Side-chain swaps in a nanobody against a bacterial MmcQ-like protein

Target, an MmcQ-like protein: MNTQQAKDLCNSFPAAVEALHGPPSNILTYTVGGKHFAWFKTSEPEQWRFSFRATPERFLELTGMPGVKPARFMARYHWVTIVNVRAFPEDYLRELVQWSYERALASLSKTRQRALLAAIQA

Starting nanobody, numbered sequentially along the chain: QVQLVQSGGGLVQAGGSLRLSCAASVRLLDILGMGWYRQAPGKQRELVADILLDGVLYYADSGKGRFTISRDNAKNTVYLQMNRLKPEDTAVYYCHAIVFSPDGPNAWGQGTQVTVSS

Folding the sequences together gives this model.
């Protein structure tokens, strides 16, 4: 999966919001109901490194893989960073990002979840 | 761009209490997470506690059960209440904020000395 395909994946989820924060921030964020589920770093070094949330078990497995590390400041919350999405197995990445999205959605109240999903279907 | 202004700290006897404050120049609702780090002489800066925008909390073991992080969104301020202080808690305490994402900009407060005498 290339960077554009990973962006397309993030944008494919119901009620996902993409936000570009230009210089000096240099990040591209993905949220649902204001809850982050993924982001890219848009500047050097490691431009387009990709971060998302994992389960505690997958966090340990993922951070042992080449090119995967704990996300800055968020390791205790099981966020991981993939330095290069092209070097990562595509089907596995789709599964991991789907879970991160679902976890973010589930962190909202049921009322908020229903409102967000209803607005999309309208 | 986010400025963090710390207050509180000082000298206290072992067993005493202090409350640290950190005021942000922007709304806390625009900050993904804020927290407190500390650095003792000759040691690396270590996390003490933080709070995410969604209200999820973390406490390092060194202060768990004695320290409480809280926030007041109306005042754009995060607090660290430190109870039953020990000489080992002596350090410079730094407030930290993450804007938009951990890969984006982050800000540090100026530092506040906490000294706990035995």
């Amino acid at each position: 999966m290339n960077t554009q395909q990973a962006k397309d994946l993030c944008n494919s989820f119901p009620a996902a919001v993409e936000a570009l924060h230009g210089p000096p921030s240099n990040i591209l964020t993905y949220t649902v109901g204001g809850k982050h589920f993924a982001w890219f770093k848009t500047s050097e070094p490691e431009q387009w490194r990709f971060s998302f949330r994992a389960t505690p078990e997958r966090f340990l497995e993922l951070t042992g893989m080449p090119g995967v590390k704990p996300a800055r400041f968020m390791a205790r919350y099981h966020w991981v960073t993939i330095v290069n999405v092209r070097a990562f197995p595509e089907d596995y990445l789709r599964e991991l990002v789907q879970w991160s999205y679902e976890r973010a959605l589930a962190s909202l109240s049921k009322t908020r979840q229903r409102a967000l999903l209803a607005a999309i279907q309208a | 761009q986010v400025q963090l202004v710390q207050s509180g700290g000082g000298l206290v006897q072992a067993g005493g209490s202090l409350r640290l404050s950190c005021a942000a120049s922007v709304r806390l609702l625009d900050i993904l997470g804020m927290g407190w780090y500390r650095q003792a002489p000759g040691k690396q800066r270590e996390l003490v506690a933080d709070i995410l925008l969604d209200g999820v909390l973390y406490y390092a073991d060194s202060g768990k059960g004695r320290f409480t992080i809280s926030r007041d969104n109306a005042k754009n301020t995060v607090y660290l209440q430190m109870n039953r202080l020990k000489p080992e808690d002596t350090a410079v305490y730094y407030c930290h904020a993450i804007v938009f994402s951990p890969d984006g900009p982050n800000a540090w407060g100026q530092g506040t000395q906490v000294t706990v005498s035995s």

All structures and binding outcomes here are computer predictions, not measurements.

Trial 1 put serine in place of Leu29 in CDR1 and glutamate in place of Leu53 in CDR2. In this binder, the swaps boosted predicted binding. Neither leucine had touched the target steadily. Ser29 only grazed the target's Gly34, but Glu53 lay against its Lys35 and His36 and hydrogen-bonded to both. The pose shifted, and binder Asp54 gained salt bridges to target Arg53 and Arg103. These polar links probably explained the gain, and both swaps were kept.

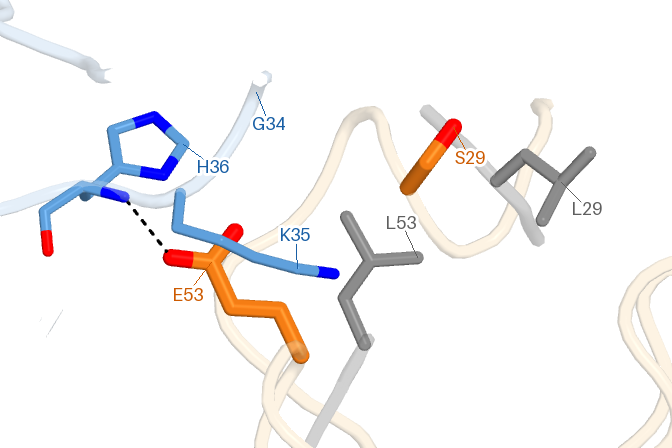
Glu53 and Ser29 near target Gly34, Lys35 and His36, with old side chains gray, new ones orange and target residues blue. Each close-up shows one of several predicted models, with close polar atoms joined by dashes; only those that persist from model to model count as bonds in the text.

Trial 2 tried leucine in place of Ile51, histidine in place of Glu53 and, in CDR3, arginine in place of Gly104. Predicted affinity came out about level. His53 held the target's Lys35 but lost His36, while Arg104 picked up its Pro24 and a backbone hydrogen bond to Arg72. Leu51, like isoleucine, only brushed target Tyr77. Gains and losses may have cancelled, and the swaps were dropped.

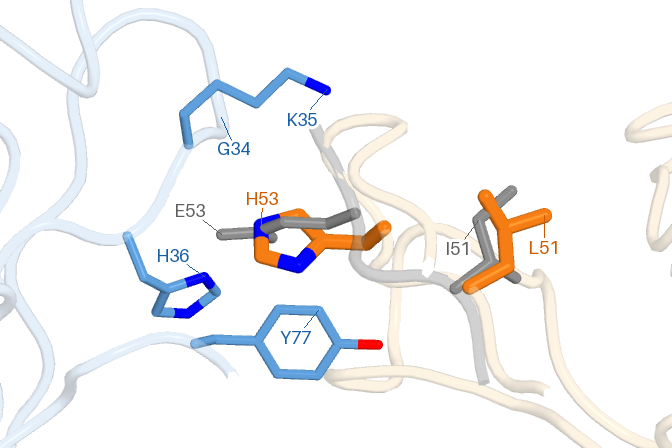
His53 and Leu51 with target Gly34, Lys35, His36 and Tyr77.

Trial 3 placed methionine in place of Leu32, leucine in place of Asp54 and threonine in place of Val56. The variant's modelled affinity was lower than that of the best design so far. Leu54 rested on the target's Lys35 but could not replace the salt bridges to Arg53 and Arg103, a likely cost. Met32 also lost target Met74, while Thr56 kept Tyr77.

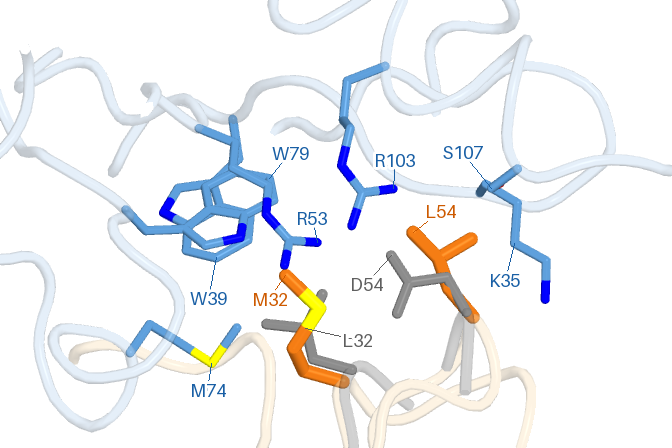
Met32 and Leu54 among target Lys35, Trp39, Arg53, Met74 and Arg103.

Trial 4 used asparagine in place of Asp50 in CDR2 and leucine in place of Ile98 in CDR3. The change hurt predicted binding badly, leaving no reliable pose. Asp50 had formed a salt bridge with the target's Arg76 and hydrogen bonds with Tyr77, and Ile98 had touched its Met74. Asparagine is similar in size to aspartate but neutral, so the missing charge was a plausible cause.

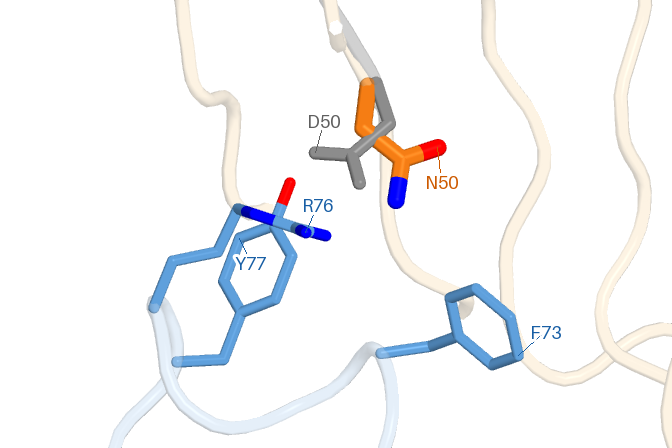
Asn50, overlaid on the earlier pose, beside target Phe73, Arg76 and Tyr77.

Trial 5 had tyrosine in place of Asp50 and glutamate in place of Asp103 in CDR3. These swaps sharply reduced predicted binding, and the binder's placement became uncertain. Asp103 had bonded to the target's Lys41 and Ser43, and glutamate preserved its charge with a longer reach. Losing the acid that faced target Arg76 was again a suspect, though never tested alone.

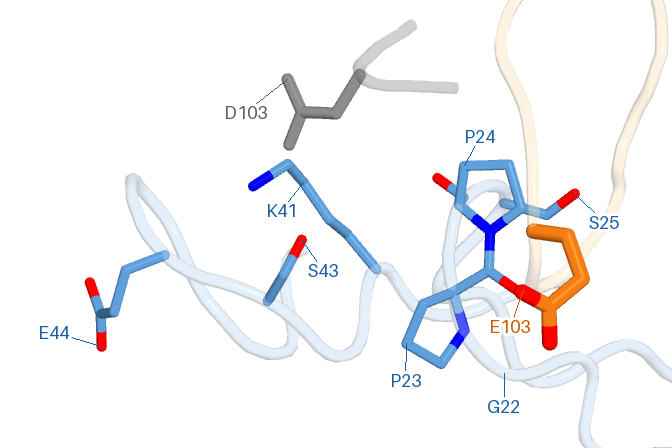
Glu103, overlaid on the earlier pose, near target Ser25, Lys41, Ser43 and Glu44.

Trial 6 introduced glutamate in place of Leu52, leucine in place of Glu53 and arginine in place of Tyr58, all in CDR2. Computed affinity went far down, with no dependable pose. Leu52 had covered the target's Met74 and Tyr77, and Tyr58 its Arg76 and Tyr77. Charges probably suited these packing sites poorly, and Leu53 lacked glutamate's hydrogen-bonding side chain.

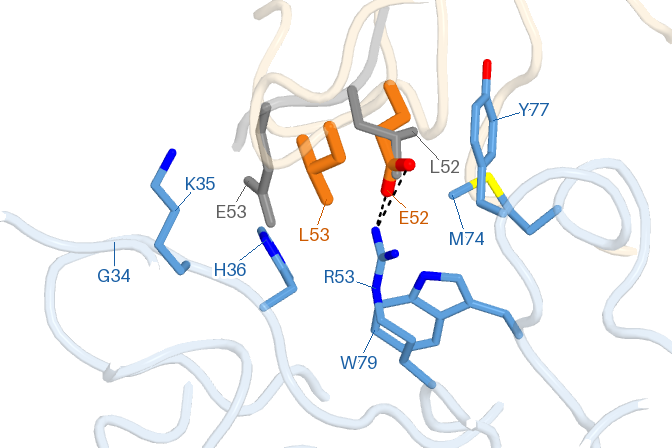
Glu52 and Leu53 with target Lys35, His36, Arg53, Met74 and Tyr77.

Trial 7 tested valine in place of Glu53 and arginine in place of Val56. Predicted affinity was much lower than for the best design so far, and no clear pose emerged. Valine could not make the side-chain bonds to target His36. Arginine replaced a compact contact on target Tyr77 and may have been repelled by this basic face.

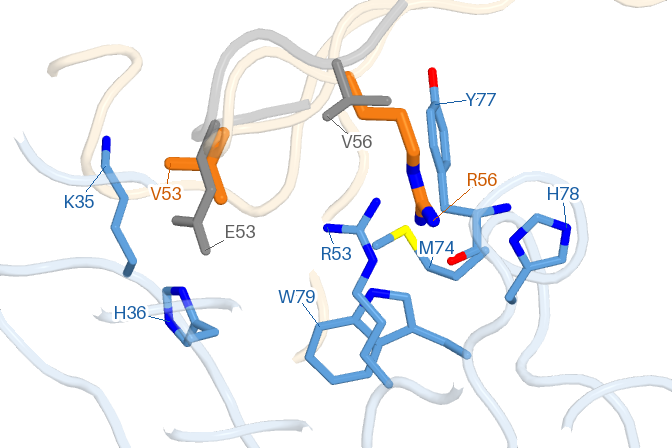
Arg56 and Val53, overlaid on the earlier pose, near target Lys35, His36, Arg53 and Tyr77.

Trial 8 combined methionine in place of Asp54, serine in place of Tyr58 and, in CDR3, tyrosine in place of Phe100. The combination greatly hurt modelled binding and left the pose unresolved. It removed both the acid paired with target Arg53 and Arg103 and the ring lying on Arg76 and Tyr77. Phe100 had sat against target Ile27, Thr29 and His36, but its share in the loss was unclear.

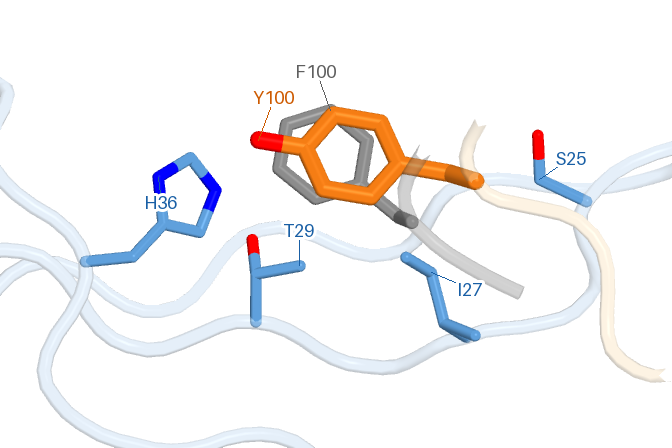
Tyr100 with target Ser25, Ile27, Thr29 and His36.

Trial 9 paired glutamine in place of Glu53 with tyrosine in place of Phe100. In this binder, predicted binding was essentially unaltered. Gln53 still hydrogen-bonded to the target's His36, and Tyr100 moved to its Lys41 as the pose shifted. Binder Asp54 and Asp103 lost their salt bridges, while framework Tyr37 gained a hydrogen bond to target Arg76. Evidently position 53 did not strictly need a charge, and Tyr100 could be tolerated. Neither swap was kept.

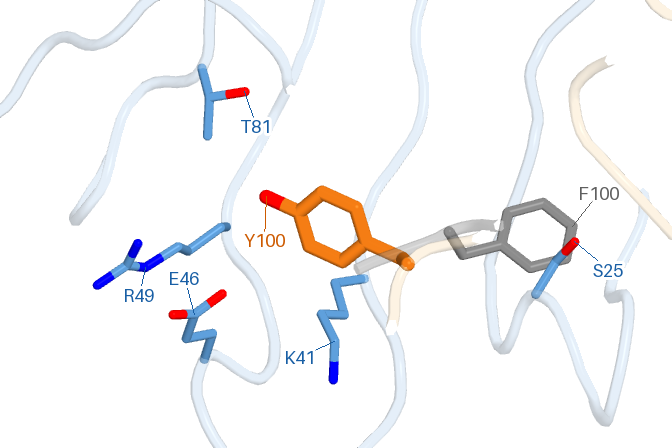
Tyr100 near target Ser25, Lys41, Glu46 and Arg49, with the old binder overlaid on the new pose.

Trial 10 put valine in place of Leu52 and aspartate in place of Tyr58. Predicted affinity went down, and the pose was uncertain. Both original residues had packed against the target's Tyr77. Although aspartate might seem a good partner for target Arg76, the result suggested that tyrosine's broad ring served better, with Val52 another possible cause.

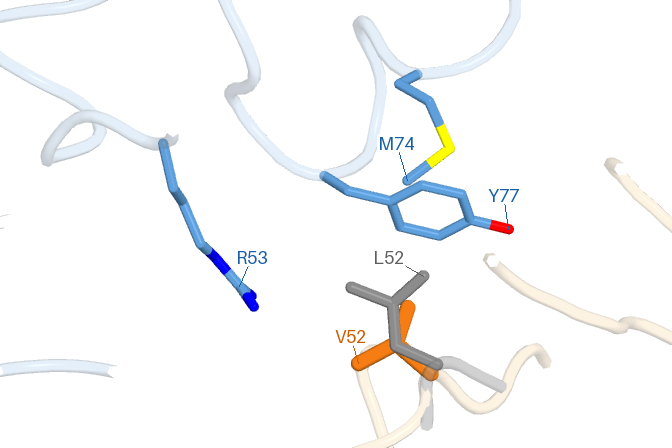
Val52 with target Arg53, Met74 and Tyr77.

Trial 11 tried glycine in place of Pro102 and glutamate in place of Asn106, both in CDR3. The variant's computed affinity was higher than that of the best design so far. Pro102 had only skimmed the target, whereas Gly102 formed a backbone hydrogen bond with its Ser25, perhaps through added flexibility. Glu106 kept asparagine's contact with target Phe73 and added a salt bridge to Arg72. Both swaps were carried forward.

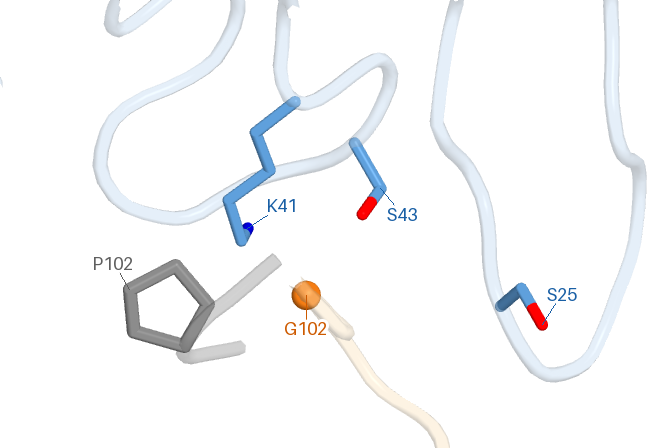
Gly102 near target Ser25, Lys41 and Ser43, with the old binder overlaid on the new pose.

Trial 12 brought valine in place of Gly33 in CDR1, alanine in place of Leu52 and leucine in place of Phe100. The change helped predicted binding greatly. Gly33 had made no steady contact, but Val33 packed against the target's Met74 and Tyr77, possibly using room freed by Ala52, which kept only Tyr77. The pose shifted, and Leu100 left target Trp39 for His21 and a backbone hydrogen bond to His36. Binder Ser101 settled against target Ile27 and Trp39. No swap could be credited alone, and all three were kept.

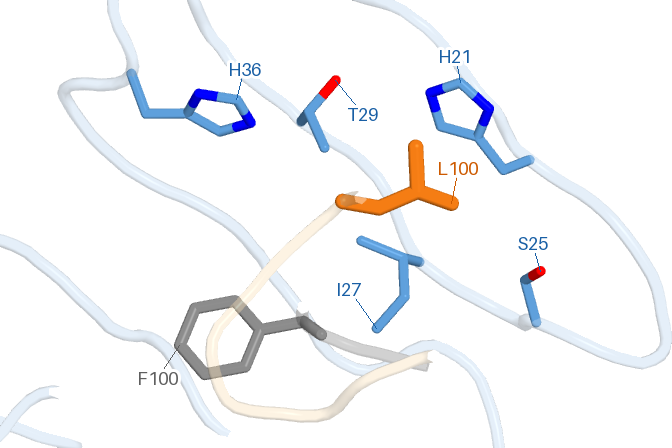
Leu100 among target His21, Ser25, Ile27, Thr29 and His36, with the old binder overlaid on the new pose.

Trial 13 used serine in place of Glu53 and valine in place of Glu106. These swaps steeply reduced predicted binding. Ser53 retained the backbone bond to the target's Lys35 but was apparently too short to reach His36. Val106 still touched target Phe73 but lost the Arg72 salt bridge. Binder Leu100 also lost its bond to target His36, so several polar anchors went together.

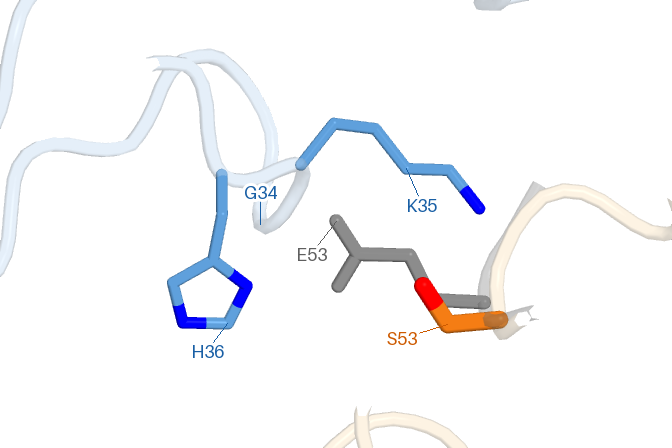
Ser53 with target Gly34, Lys35 and His36.

Trial 14 had valine in place of Leu100 and threonine in place of Ser101. Modelled affinity went down. Val100 touched the target's Ile27, Thr29, His36 and Trp39 but gave up His21 and the backbone bond to His36. Thr101 traded its predecessor's packing for a hydrogen bond to target Ser25, and binder Glu106 lost its salt bridge. Two side chains branched near the backbone may have reshaped the loop.

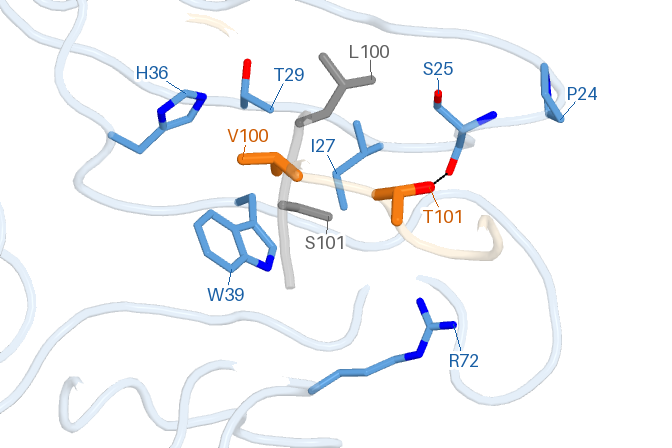
Val100 and Thr101 with target Ser25, Ile27, Thr29, His36, Trp39 and Arg72.

Trial 15 tested threonine in place of Ser29 and glutamate in place of Ile51. Predicted affinity was far lower than for the best design so far. The contacts did not explain this, since Thr29 merely lost a glancing touch on target Gly34 and Glu51 still brushed Tyr77. Position 51 usually faces a nanobody's core, where leucine could fit but a charge might disturb the fold.

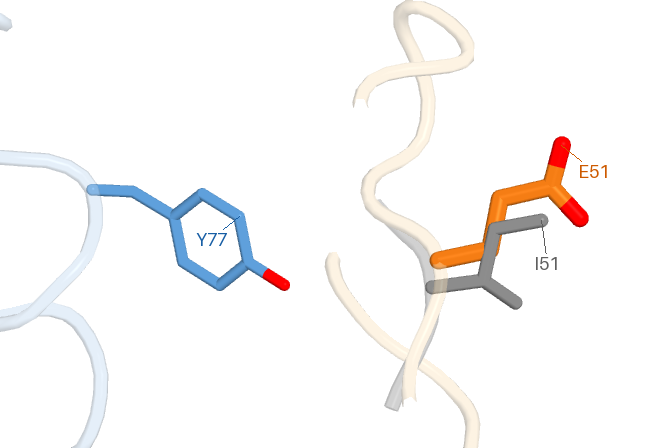
Glu51 near target Tyr77.

Trial 16 put leucine in place of Tyr58 and serine in place of Asp103. The change severely hurt computed binding. Leu58 still lay on the target's Arg76 and Tyr77. Asp103, however, had hydrogen-bonded to its Trp39, touched Lys41 and paired with Arg49, whereas Ser103 only grazed Pro24. That loss probably mattered, although contacts around Leu58 weakened too, with binder Leu47 leaving target Arg76.

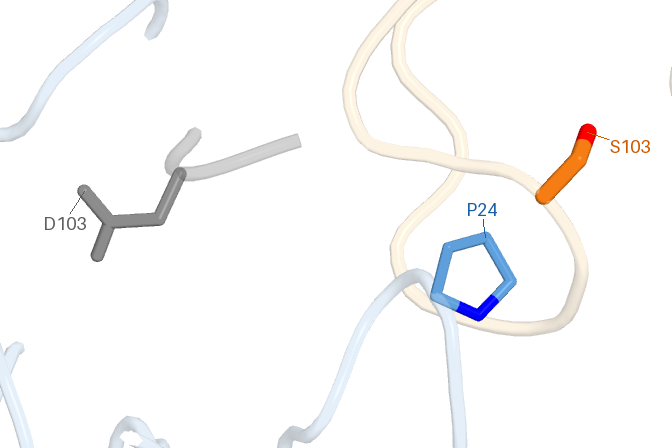
Ser103 near target Pro24, with the old binder overlaid on the new pose.

The best design overall came from trial 12 and carried Ser29, Val33, Ala52, Glu53, Leu100, Gly102 and Glu106. It had a confidently modelled interface and far better predicted binding than the starting nanobody.

Final sequence: QVQLVQSGGGLVQAGGSLRLSCAASVRLSDILVMGWYRQAPGKQRELVADIAEDGVLYYADSGKGRFTISRDNAKNTVYLQMNRLKPEDTAVYYCHAIVLSGDGPEAWGQGTQVTVSS

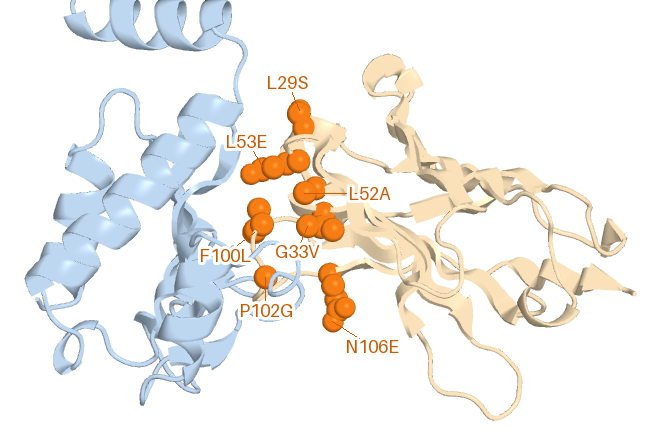
The final complex, with the target pale blue, the binder pale orange and side chains that differ from the start as orange spheres.

For this target, the predictions favored acids facing its arginines: binder Asp50 at Arg76, Asp54 at Arg53 and Arg103, Asp103 at Arg49, and Glu106 at Arg72. Binder position 53 suited a long polar side chain, glutamate or glutamine, able to reach target His36. Around target Met74 and Tyr77, they favored nonpolar packing from Leu32, Val33 paired with a small Ala52, and Val56, together with the Tyr58 ring. In CDR3, they favored Leu100, Ser101 and Gly102, with His96 and Ile98 resting on target Phe73. They generally disfavored removing the anchoring acids, placing charges at binder positions 51, 52, 56 or 58, and putting valine and threonine together at 100 and 101. Because every swap came with others, these preferences remained inferences.